# Design review: a minibinder against YbhF

The starting design was a 68-residue, three-helix minibinder against YbhF, a putative ATP-binding protein of a bacterial ABC transporter. All structures and binding effects described here were predicted by computation, and none was measured in a laboratory.

Target sequence: MIDVKNLRRSFGQVVAVDGISFTAEKGDVLGLLGPNGAGKSTAMKMLACFLKPDSGTASVCGYDIGKDPIEVRKRLGYLAENVPAYNEMTTAGFLKFVCDAREIKGSARKSAIDKYVPMCAIESVYHQTIDTLSKGYRRRVGLAAALIHDPEVLILDEPTDGLDPNQKHEVRDLINQMAKEKCILVSTHILEEVEAVCNRTIIINKGRVEVDSTPGKLVEEYGGSLDEVFRKITVGKTDKGAA

Starting design: MKGLSKKERKKREKEASFDVFFFMMAFPENFEGDKVDAKAFAEAFEVTEEEVEEAFKRFMKRRRKEMN

This is the structural model for those sequences.
Amino acid sequence: MIDVKNLRRSFGQVVAVDGISFTAEKGDVLGLLGPNGAGKSTAMKMLACFLKPDSGTASVCGYDIGKDPIEVRKRLGYLAENVPAYNEMTTAGFLKFVCDAREIKGSARKSAIDKYVPMCAIESVYHQTIDTLSKGYRRRVGLAAALIHDPEVLILDEPTDGLDPNQKHEVRDLINQMAKEKCILVSTHILEEVEAVCNRTIIINKGRVEVDSTPGKLVEEYGGSLDEVFRKITVGKTDKGAA
Amino acid sequence: MKGLSKKERKKREKEASFDVFFFMMAFPENFEGDKVDAKAFAEAFEVTEEEVEEAFKRFMKRRRKEMN
Repeated sequence: MIDVKNLRRSFGQVVAVDGISFTAEKGDVLGLLGPNGAGKSTAMKMLACFLKPDSGTASVCGYDIGKDPIEVRKRLGYLAENVPAYNEMTTAGFLKFVCDAREIKGSARKSAIDKYVPMCAIESVYHQTIDTLSKGYRRRVGLAAALIHDPEVLILDEPTDGLDPNQKHEVRDLINQMAKEKCILVSTHILEEVEAVCNRTIIINKGRVEVDSTPGKLVEEYGGSLDEVFRKITVGKTDKGAA
Repeated sequence: MKGLSKKERKKREKEASFDVFFFMMAFPENFEGDKVDAKAFAEAFEVTEEEVEEAFKRFMKRRRKEMN
């Protein structure tokens, strides 16, 4: 579903991504974990075909990000950290606008809305303007928009950040439900989220993949909580020959 | 640069409109109110800034239609 081989990207003298490689398949919830500035955003922009790599290759659903960027983007659902819902639109108006942009029309549009509005538990706010919604509801509206074209691959950027514990639980449950049929990439700096929803984790530091494993195996191998593992990998090893 | 048939030009315009939509949904930090960073977008997608501005204008027009 996702295949990344030696992607690299620099911005002047700053090497943002320095030869990353990984794969992800249906049923994977892959956590991209790392400190801010580690290369997560740059990697996601390259996978979404908004940023060309300087070198390396990647594919999404068998489509090359360099050769077939529109085919890649058609097969991606993307949840941005700050959902770009337009405050004056109702939830209904926004989702219909998204369908129109995705060329989902007529009975197909009705079917998509009838499927994903209940799945994201946003029925009660369907006719409400987005500017009146809680942050948790805005996040779930954003998820519905990311899902409405039924993509095989989801990229979720900080999907639970800024939510209270009940709202986080609701979003995590939705991610776990979607993981049964989809390949999901979760960008987070929050270790609790990796433990809660990810069955794979990649720790990125200074534009490089330091680890590609499971949360459980990392805890066993390094002895301790995932927080301690993350600190050992990103702080203790970056100056002492971590490669 | 101007050798495109009418059909090819329409396809390019449709693709640019979809790209602006996706860019907006995925990376909203590049939009400030009703403005788009046309230069950064044009570089990323190998299109002209004029094409980005026209695609963004069409996107905003479609958004207004769905508000009601």

The binder's first helix and the loop after it laid a row of hydrophobic side chains across the target. Binder Phe21 met the target helix carrying Phe97, while binder Phe22 and Phe27 sat against target Ala48, Phe50 and Tyr78. The second helix also bordered target Phe50, and the third passed over target Met89 and Phe97. Salt bridges reached target Lys52, Arg73, Glu88 and Asp100.

Each mutant was made from the best design so far and compared with it. Edited positions always belong to the binder.

## 1. Phe21→Val

Phe21, in the first helix, rested against target Phe97, Val98, Ala101 and Arg102. With valine there, the mutant ranked lower than the start and was set aside. It could not be placed reliably on the target. Valine was probably too short to cover the surface that the ring had occupied.

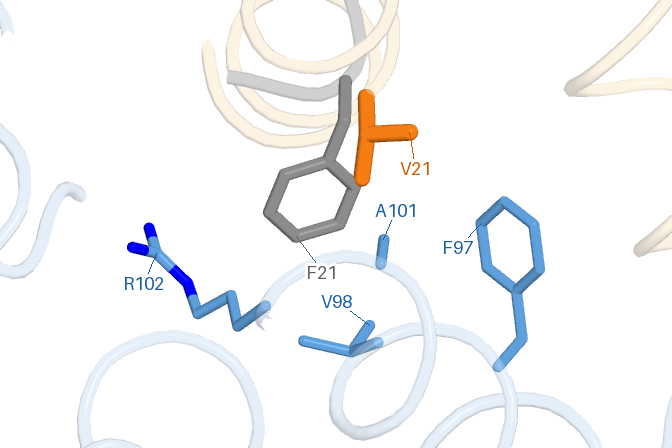
Phe21→Val beside target Phe97, Val98, Ala101 and Arg102, with the old side chain in gray, the new one in orange and target residues in blue. Only one of the repeated predictions is pictured each time, with dashes for its possible hydrogen bonds; the description keeps to bonds found in a majority of the models.

## 2. Glu46→Asp

Glu46, in the loop after the second helix, formed a salt bridge with target Lys52. Shortening it to aspartate left the ranking about the same, and the edit was not kept. Asp46 made the same bridge, which suggests that this pairing tolerated either chain length.

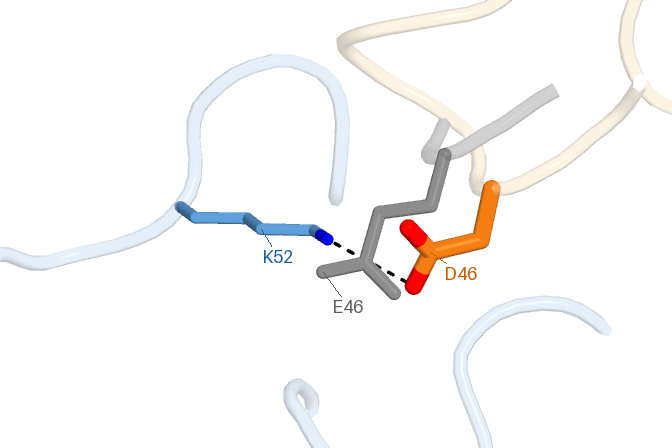
Glu46→Asp beside target Lys52.

## 3. Phe22→Leu and Met67→Trp

Phe22, in the first helix, lay among target Ala48, Phe50, Arg73, Leu76 and Tyr78, and Met67, in the tail, touched target Glu88 and Met89. The double mutant was a poorer predicted binder and was dropped. Its placement was too uncertain to show new contacts. Leucine may have underfilled the site at position 22, but the bulky tryptophan could also have been responsible.

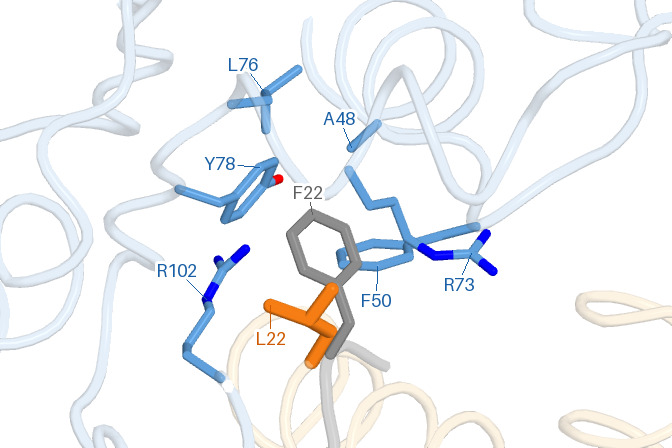
Phe22→Leu among target Ala48, Phe50, Arg73, Leu76 and Tyr78.

## 4. Glu15→Arg and Phe22→Ser

This mutant reversed the charge of first-helix Glu15, which leaned on target Ile70, and replaced the Phe22 ring next to target Phe50 and Tyr78. It ranked worse, so the start remained the best design so far. No dependable binding arrangement emerged. A small polar serine would be expected to fill a largely hydrophobic site badly, though its effect could not be separated from the charge reversal.

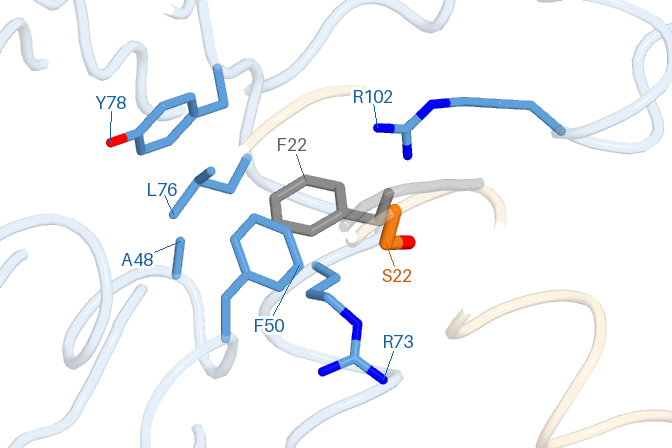
Phe22→Ser with target Ala48, Phe50, Arg73, Leu76 and Tyr78.

## 5. Phe59→Tyr and Arg63→Ile

Both third-helix residues touched target Phe97, and Arg63 also met target Met89 and formed a salt bridge with target Glu88. The mutant ranked about level with the start and was not carried forward. Tyr59 contacted target Phe97 and Ala101, while Ile63 lay against target Tyr86, Met89 and Phe97. The added packing may have offset the lost bridge, or the bridge may have mattered little.

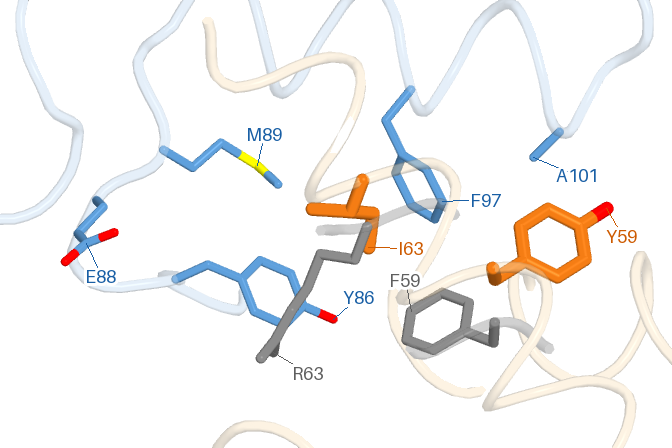
Phe59→Tyr and Arg63→Ile near target Tyr86, Glu88, Met89, Phe97 and Ala101.

## 6. Phe27→Trp

From the loop after the first helix, Phe27 reached target Lys45, Ala48, Phe50 and Tyr78. Tryptophan made no appreciable difference to the ranking, and phenylalanine stayed. The larger ring kept target Lys45 and Phe50 but lost the other partners, so its extra surface apparently brought no better fit.

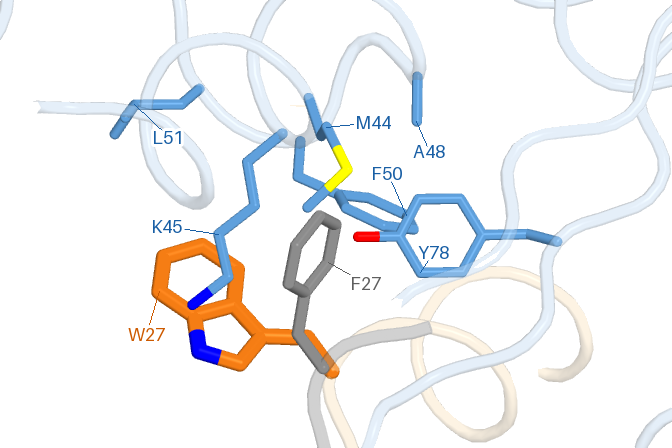
Phe27→Trp beside target Lys45, Ala48, Phe50 and Tyr78.

## 7. Glu66→Tyr

Glu66, at the end of the third helix, touched target Phe97. The tyrosine mutant was a far better predicted binder and became the best design so far.

Tyr66 spread across target Met89, Gly93, Lys96, Phe97 and Asp100, and formed a hydrogen bond to that aspartate. Binder Arg62 gained contact with target Ala101, and binder Asn68 made a backbone-to-backbone hydrogen bond with target Glu88. Glycine leaves a shallow hollow on a helix surface, and the ring probably filled the one at target Gly93. Removing a negative charge near target Asp100 may also have helped.

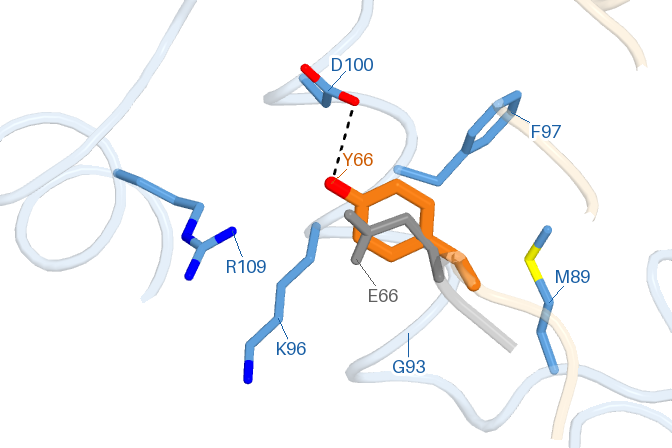
Glu66→Tyr beside target Met89, Gly93, Lys96, Phe97 and Asp100.

## 8. Pro28→Asp

Pro28, in the loop after the first helix, sat against target Ala80 and Pro84. Aspartate there ranked far lower and was rejected. Asp28 formed a salt bridge with target Lys45, but the binder shifted. Its Glu13 picked up target Ile70 and Lys74, while its Lys14, Glu15 and Phe18 lost target Glu103, Ile70 and Arg73, respectively. Proline's rigid, nonpolar ring probably helped seat the loop in a way that new charge pairs could not replace.

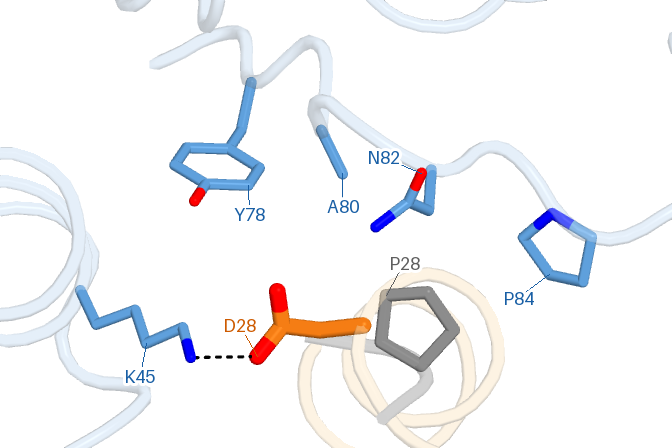
Pro28→Asp near target Lys45, Ala80 and Pro84.

## 9. Phe21→Val and Pro28→Asp

Two earlier edits were combined, replacing the ring on target Phe97, Val98, Ala101 and Arg102 and the proline on target Ala80 and Pro84. The mutant ranked worse than the best design so far and was discarded. The binder again moved, bringing Val21 onto target Phe50 and Arg73, with Asp28 bridging to target Lys45. Binder Arg12 ended up near target Lys105, and binder Glu13 near target Glu71. Lost packing and these like-charge neighbors plausibly both contributed.

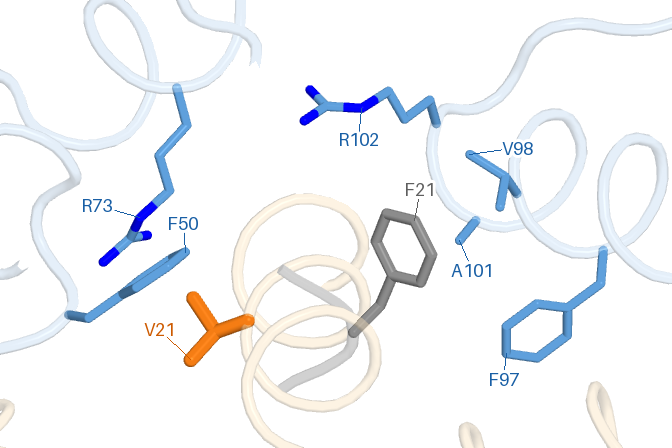
Phe21→Val with target Phe50, Arg73, Phe97, Val98, Ala101 and Arg102.

## 10. Phe59→Val

Phe59 leaned from the third helix onto target Phe97. The valine mutant ranked higher, and the edit joined Tyr66 in the best design so far. Val59 still touched target Phe97, while binder Asn30, Arg62 and Tyr66 lost contact with target Phe50, Ala101 and Met89, respectively. These contacts did not explain the gain, although a smaller side chain may have eased crowding around target Phe97.

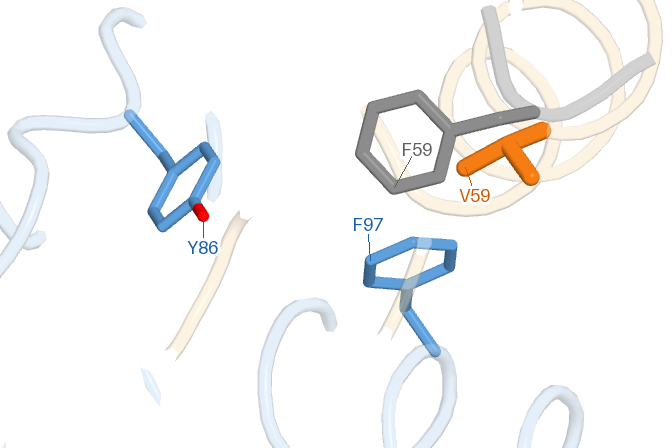
Phe59→Val near target Tyr86 and Phe97.

## 11. Phe23→Ser

In the best design so far, first-helix Phe23 contacted target Cys49, Phe50 and Arg73. The ranking hardly moved with serine, which was not adopted. Ser23 only grazed target Phe50, but binder Phe45 gained contact with that ring. Neighboring side chains could apparently cover this part of the target.

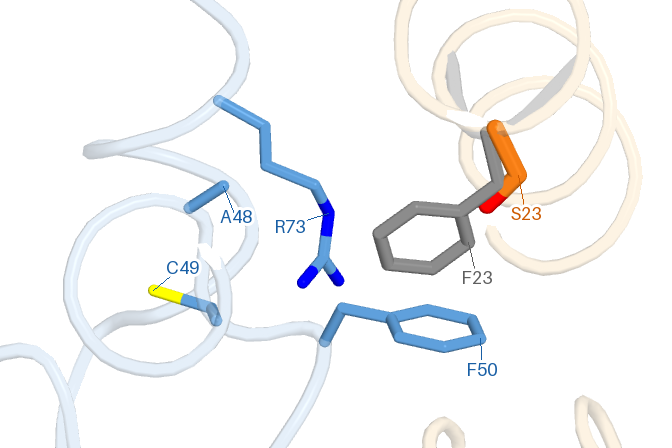
Phe23→Ser beside target Cys49, Phe50 and Arg73.

## 12. Phe18→Glu

Phe18, in the first helix, lay against target Arg73, Lys74 and Arg102. Glutamate made a poorer predicted binder and was not kept. Glu18 retained target Arg102, lost the other basic partners and sat close to acidic target Glu103. That residue's salt bridge passed from binder Lys14 to binder Arg62. Despite its positive charges, the site seemed to prefer a ring, which can lie along arginine and lysine side chains without repelling a nearby acid.

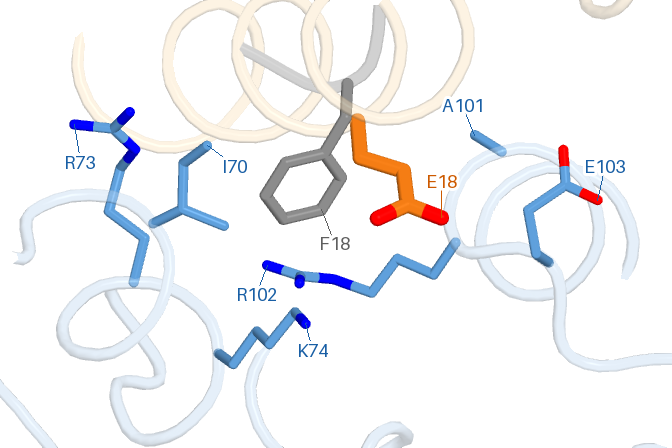
Phe18→Glu among target Arg73, Lys74, Arg102 and Glu103.

## 13. Arg62→Ala and Asn68→Gln

Third-helix Arg62 formed a salt bridge with target Asp100, and the terminal Asn68 shared a backbone hydrogen bond with target Glu88. This mutant ranked much like the best design so far, and neither edit was retained. Ala62 merely brushed target Phe97, while Gln68 preserved the backbone bond, which needs no particular side chain. The lost bridge was probably a minor contributor.

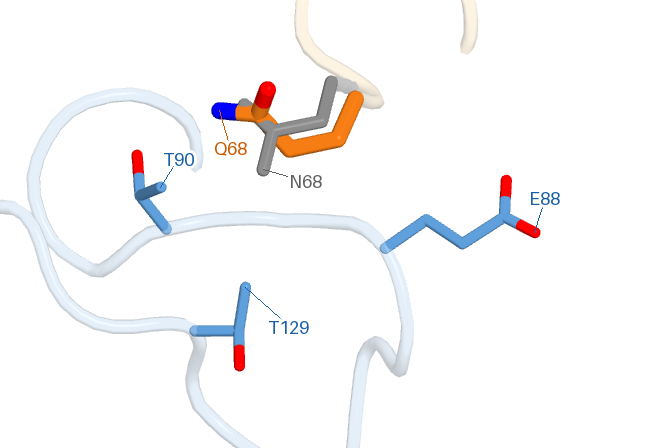
Asn68→Gln near target Glu88, Thr90 and Thr129.

## 14. Asp19→Ala and Phe23→Leu

First-helix Asp19 lay against target Arg73 in a salt bridge, and Phe23 touched target Cys49, Phe50 and Arg73. Changing both left the rank essentially unchanged, and the pair was set aside. Ala19 scarcely reached target Arg73, and Leu23 kept only target Phe50. Binder Asn30 and Phe45 gained contact with target Phe50 and Arg73, respectively, perhaps making up for the losses.

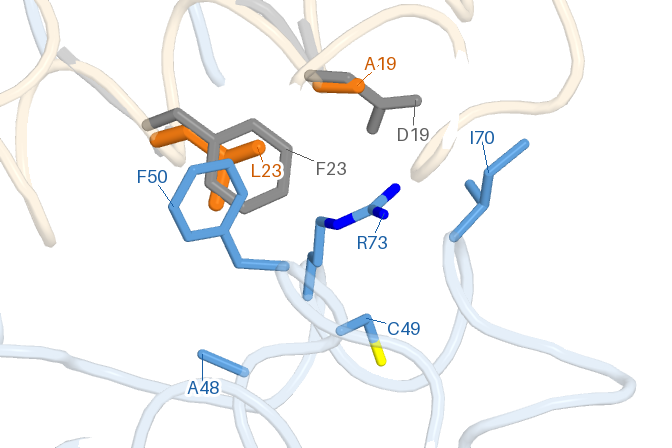
Asp19→Ala and Phe23→Leu beside target Cys49, Phe50 and Arg73.

## 15. Asp19→Ser

Here Asp19, the salt-bridge partner of target Arg73, was edited alone. The mutant was about as good a predicted binder as the best design so far, which stayed in place. Ser19 touched target Arg73 and hydrogen-bonded to it, and binder Phe45 also reached that arginine. A negative charge therefore seemed unnecessary at this position.

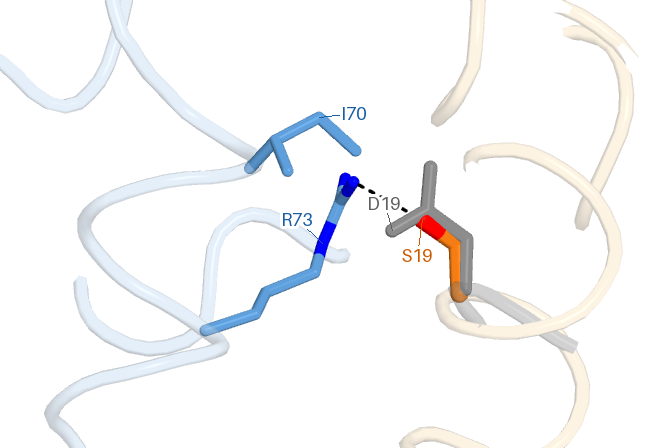
Asp19→Ser near target Ile70 and Arg73.

## 16. Tyr66→Phe

Tyr66 covered target Gly93, Lys96, Phe97 and Asp100, with a hydrogen bond to the last. Without its hydroxyl the design ranked about the same, and tyrosine was retained. Phe66 covered the same residues, and binder Arg62 gained a hydrogen bond to the backbone of target Asp100. The earlier gain at position 66 thus probably came mainly from the ring.

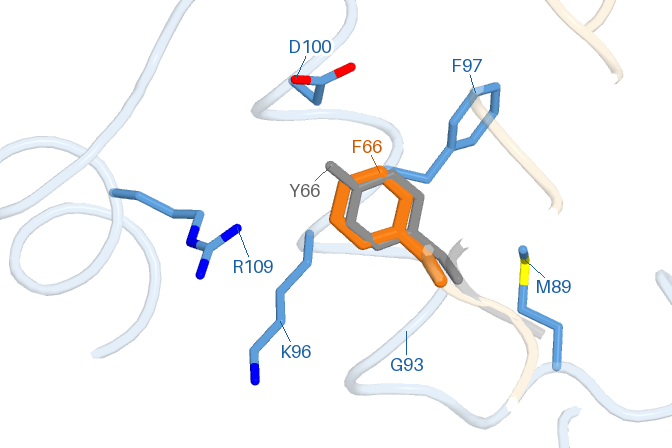
Tyr66→Phe beside target Gly93, Lys96, Phe97 and Asp100.

## 17. Phe21→Glu and Met25→Asn

Phe21 rested on target Phe97, Val98, Ala101 and Arg102, and Met25, a helical turn away, met target Tyr86 and Phe94. The mutant ranked far worse and was dropped. Glu21 kept only target Phe97 and Ala101, Asn25 hydrogen-bonded to target Tyr86, and binder Phe22 lost target Ala48 and Tyr78. Binder Glu29 gained a salt bridge with target Lys45. Pressing polar groups onto a hydrophobic surface strips them of water and was the likely cost, though neither edit was tested alone.

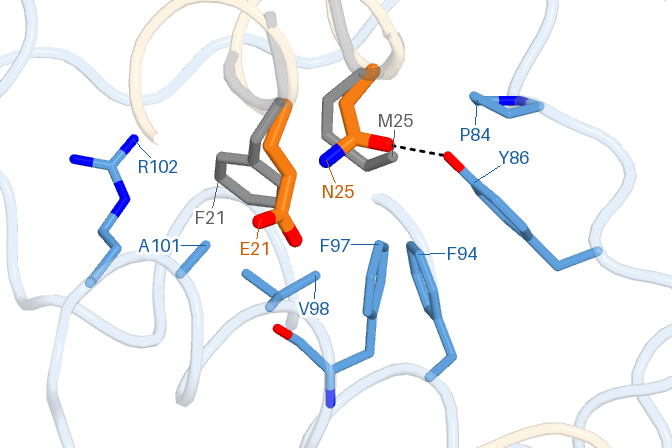
Phe21→Glu and Met25→Asn near target Tyr86, Phe94, Phe97, Val98 and Ala101.

## 18. Asp19→Ser and Phe41→Leu

Asp19 was paired with target Arg73, and Phe41, in the second helix, touched target Phe50. The double mutant ranked better, and both edits were kept. Ser19 hydrogen-bonded to target Arg73, and Leu41 stayed on target Phe50. Binder Asn30 regained that ring, and binder Arg62 hydrogen-bonded to the backbone of target Asp100. Since Ser19 alone had changed little, the gain probably came from Leu41, by itself or together with the serine. Leucine may have fitted more easily among the side chains around target Phe50.

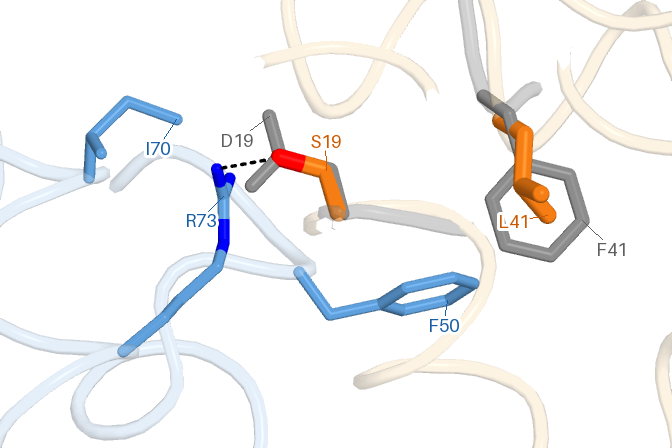
Asp19→Ser and Phe41→Leu with target Phe50, Ile70 and Arg73.

## The best design overall

Mutant 18 was the best of the series and a far better predicted binder than the start, with a confidently modelled interface. It carried Asp19→Ser, Phe41→Leu, Phe59→Val and Glu66→Tyr.

Final design: MKGLSKKERKKREKEASFSVFFFMMAFPENFEGDKVDAKALAEAFEVTEEEVEEAFKRVMKRRRKYMN

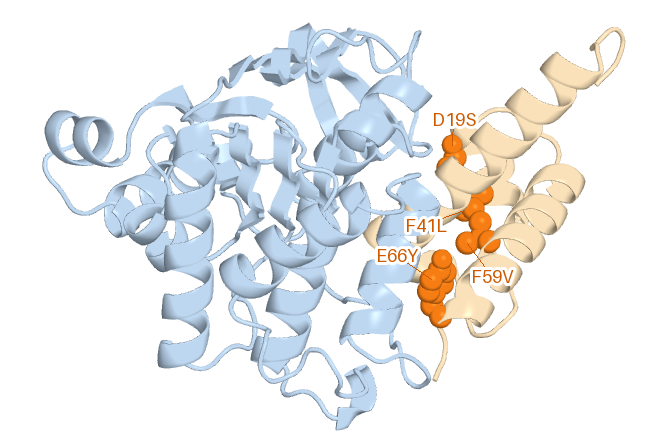
The final complex, with the target in pale blue, the binder in pale orange and side chains that differ from the start as orange spheres.

## What the predictions favored

The predictions favored hydrophobic coverage of two target regions, one around Phe50, Arg73 and Tyr78 and the other along the helix from Gly93 to Arg102. The clearest preference was for an aromatic ring, tyrosine or phenylalanine, at binder position 66. Binder Phe18, Phe21 and Pro28 each outranked the single substitution tried. Keeping binder Phe22 and Met25 also looked prudent, although that evidence came only from double mutants.

Bulk was not favored everywhere. Valine suited binder position 59, leucine probably suited 41, position 23 tolerated smaller residues, and tryptophan added nothing at 27. The salt bridge from binder position 19 appeared dispensable, as did those from 62 and 63 in paired edits.

The changes to avoid, by these predictions, were shrinking the rings at binder positions 21 and probably 22, placing an acid at 18 or 28, and making 21 and 25 polar together. New salt bridges did not rescue mutants that gave up this packing.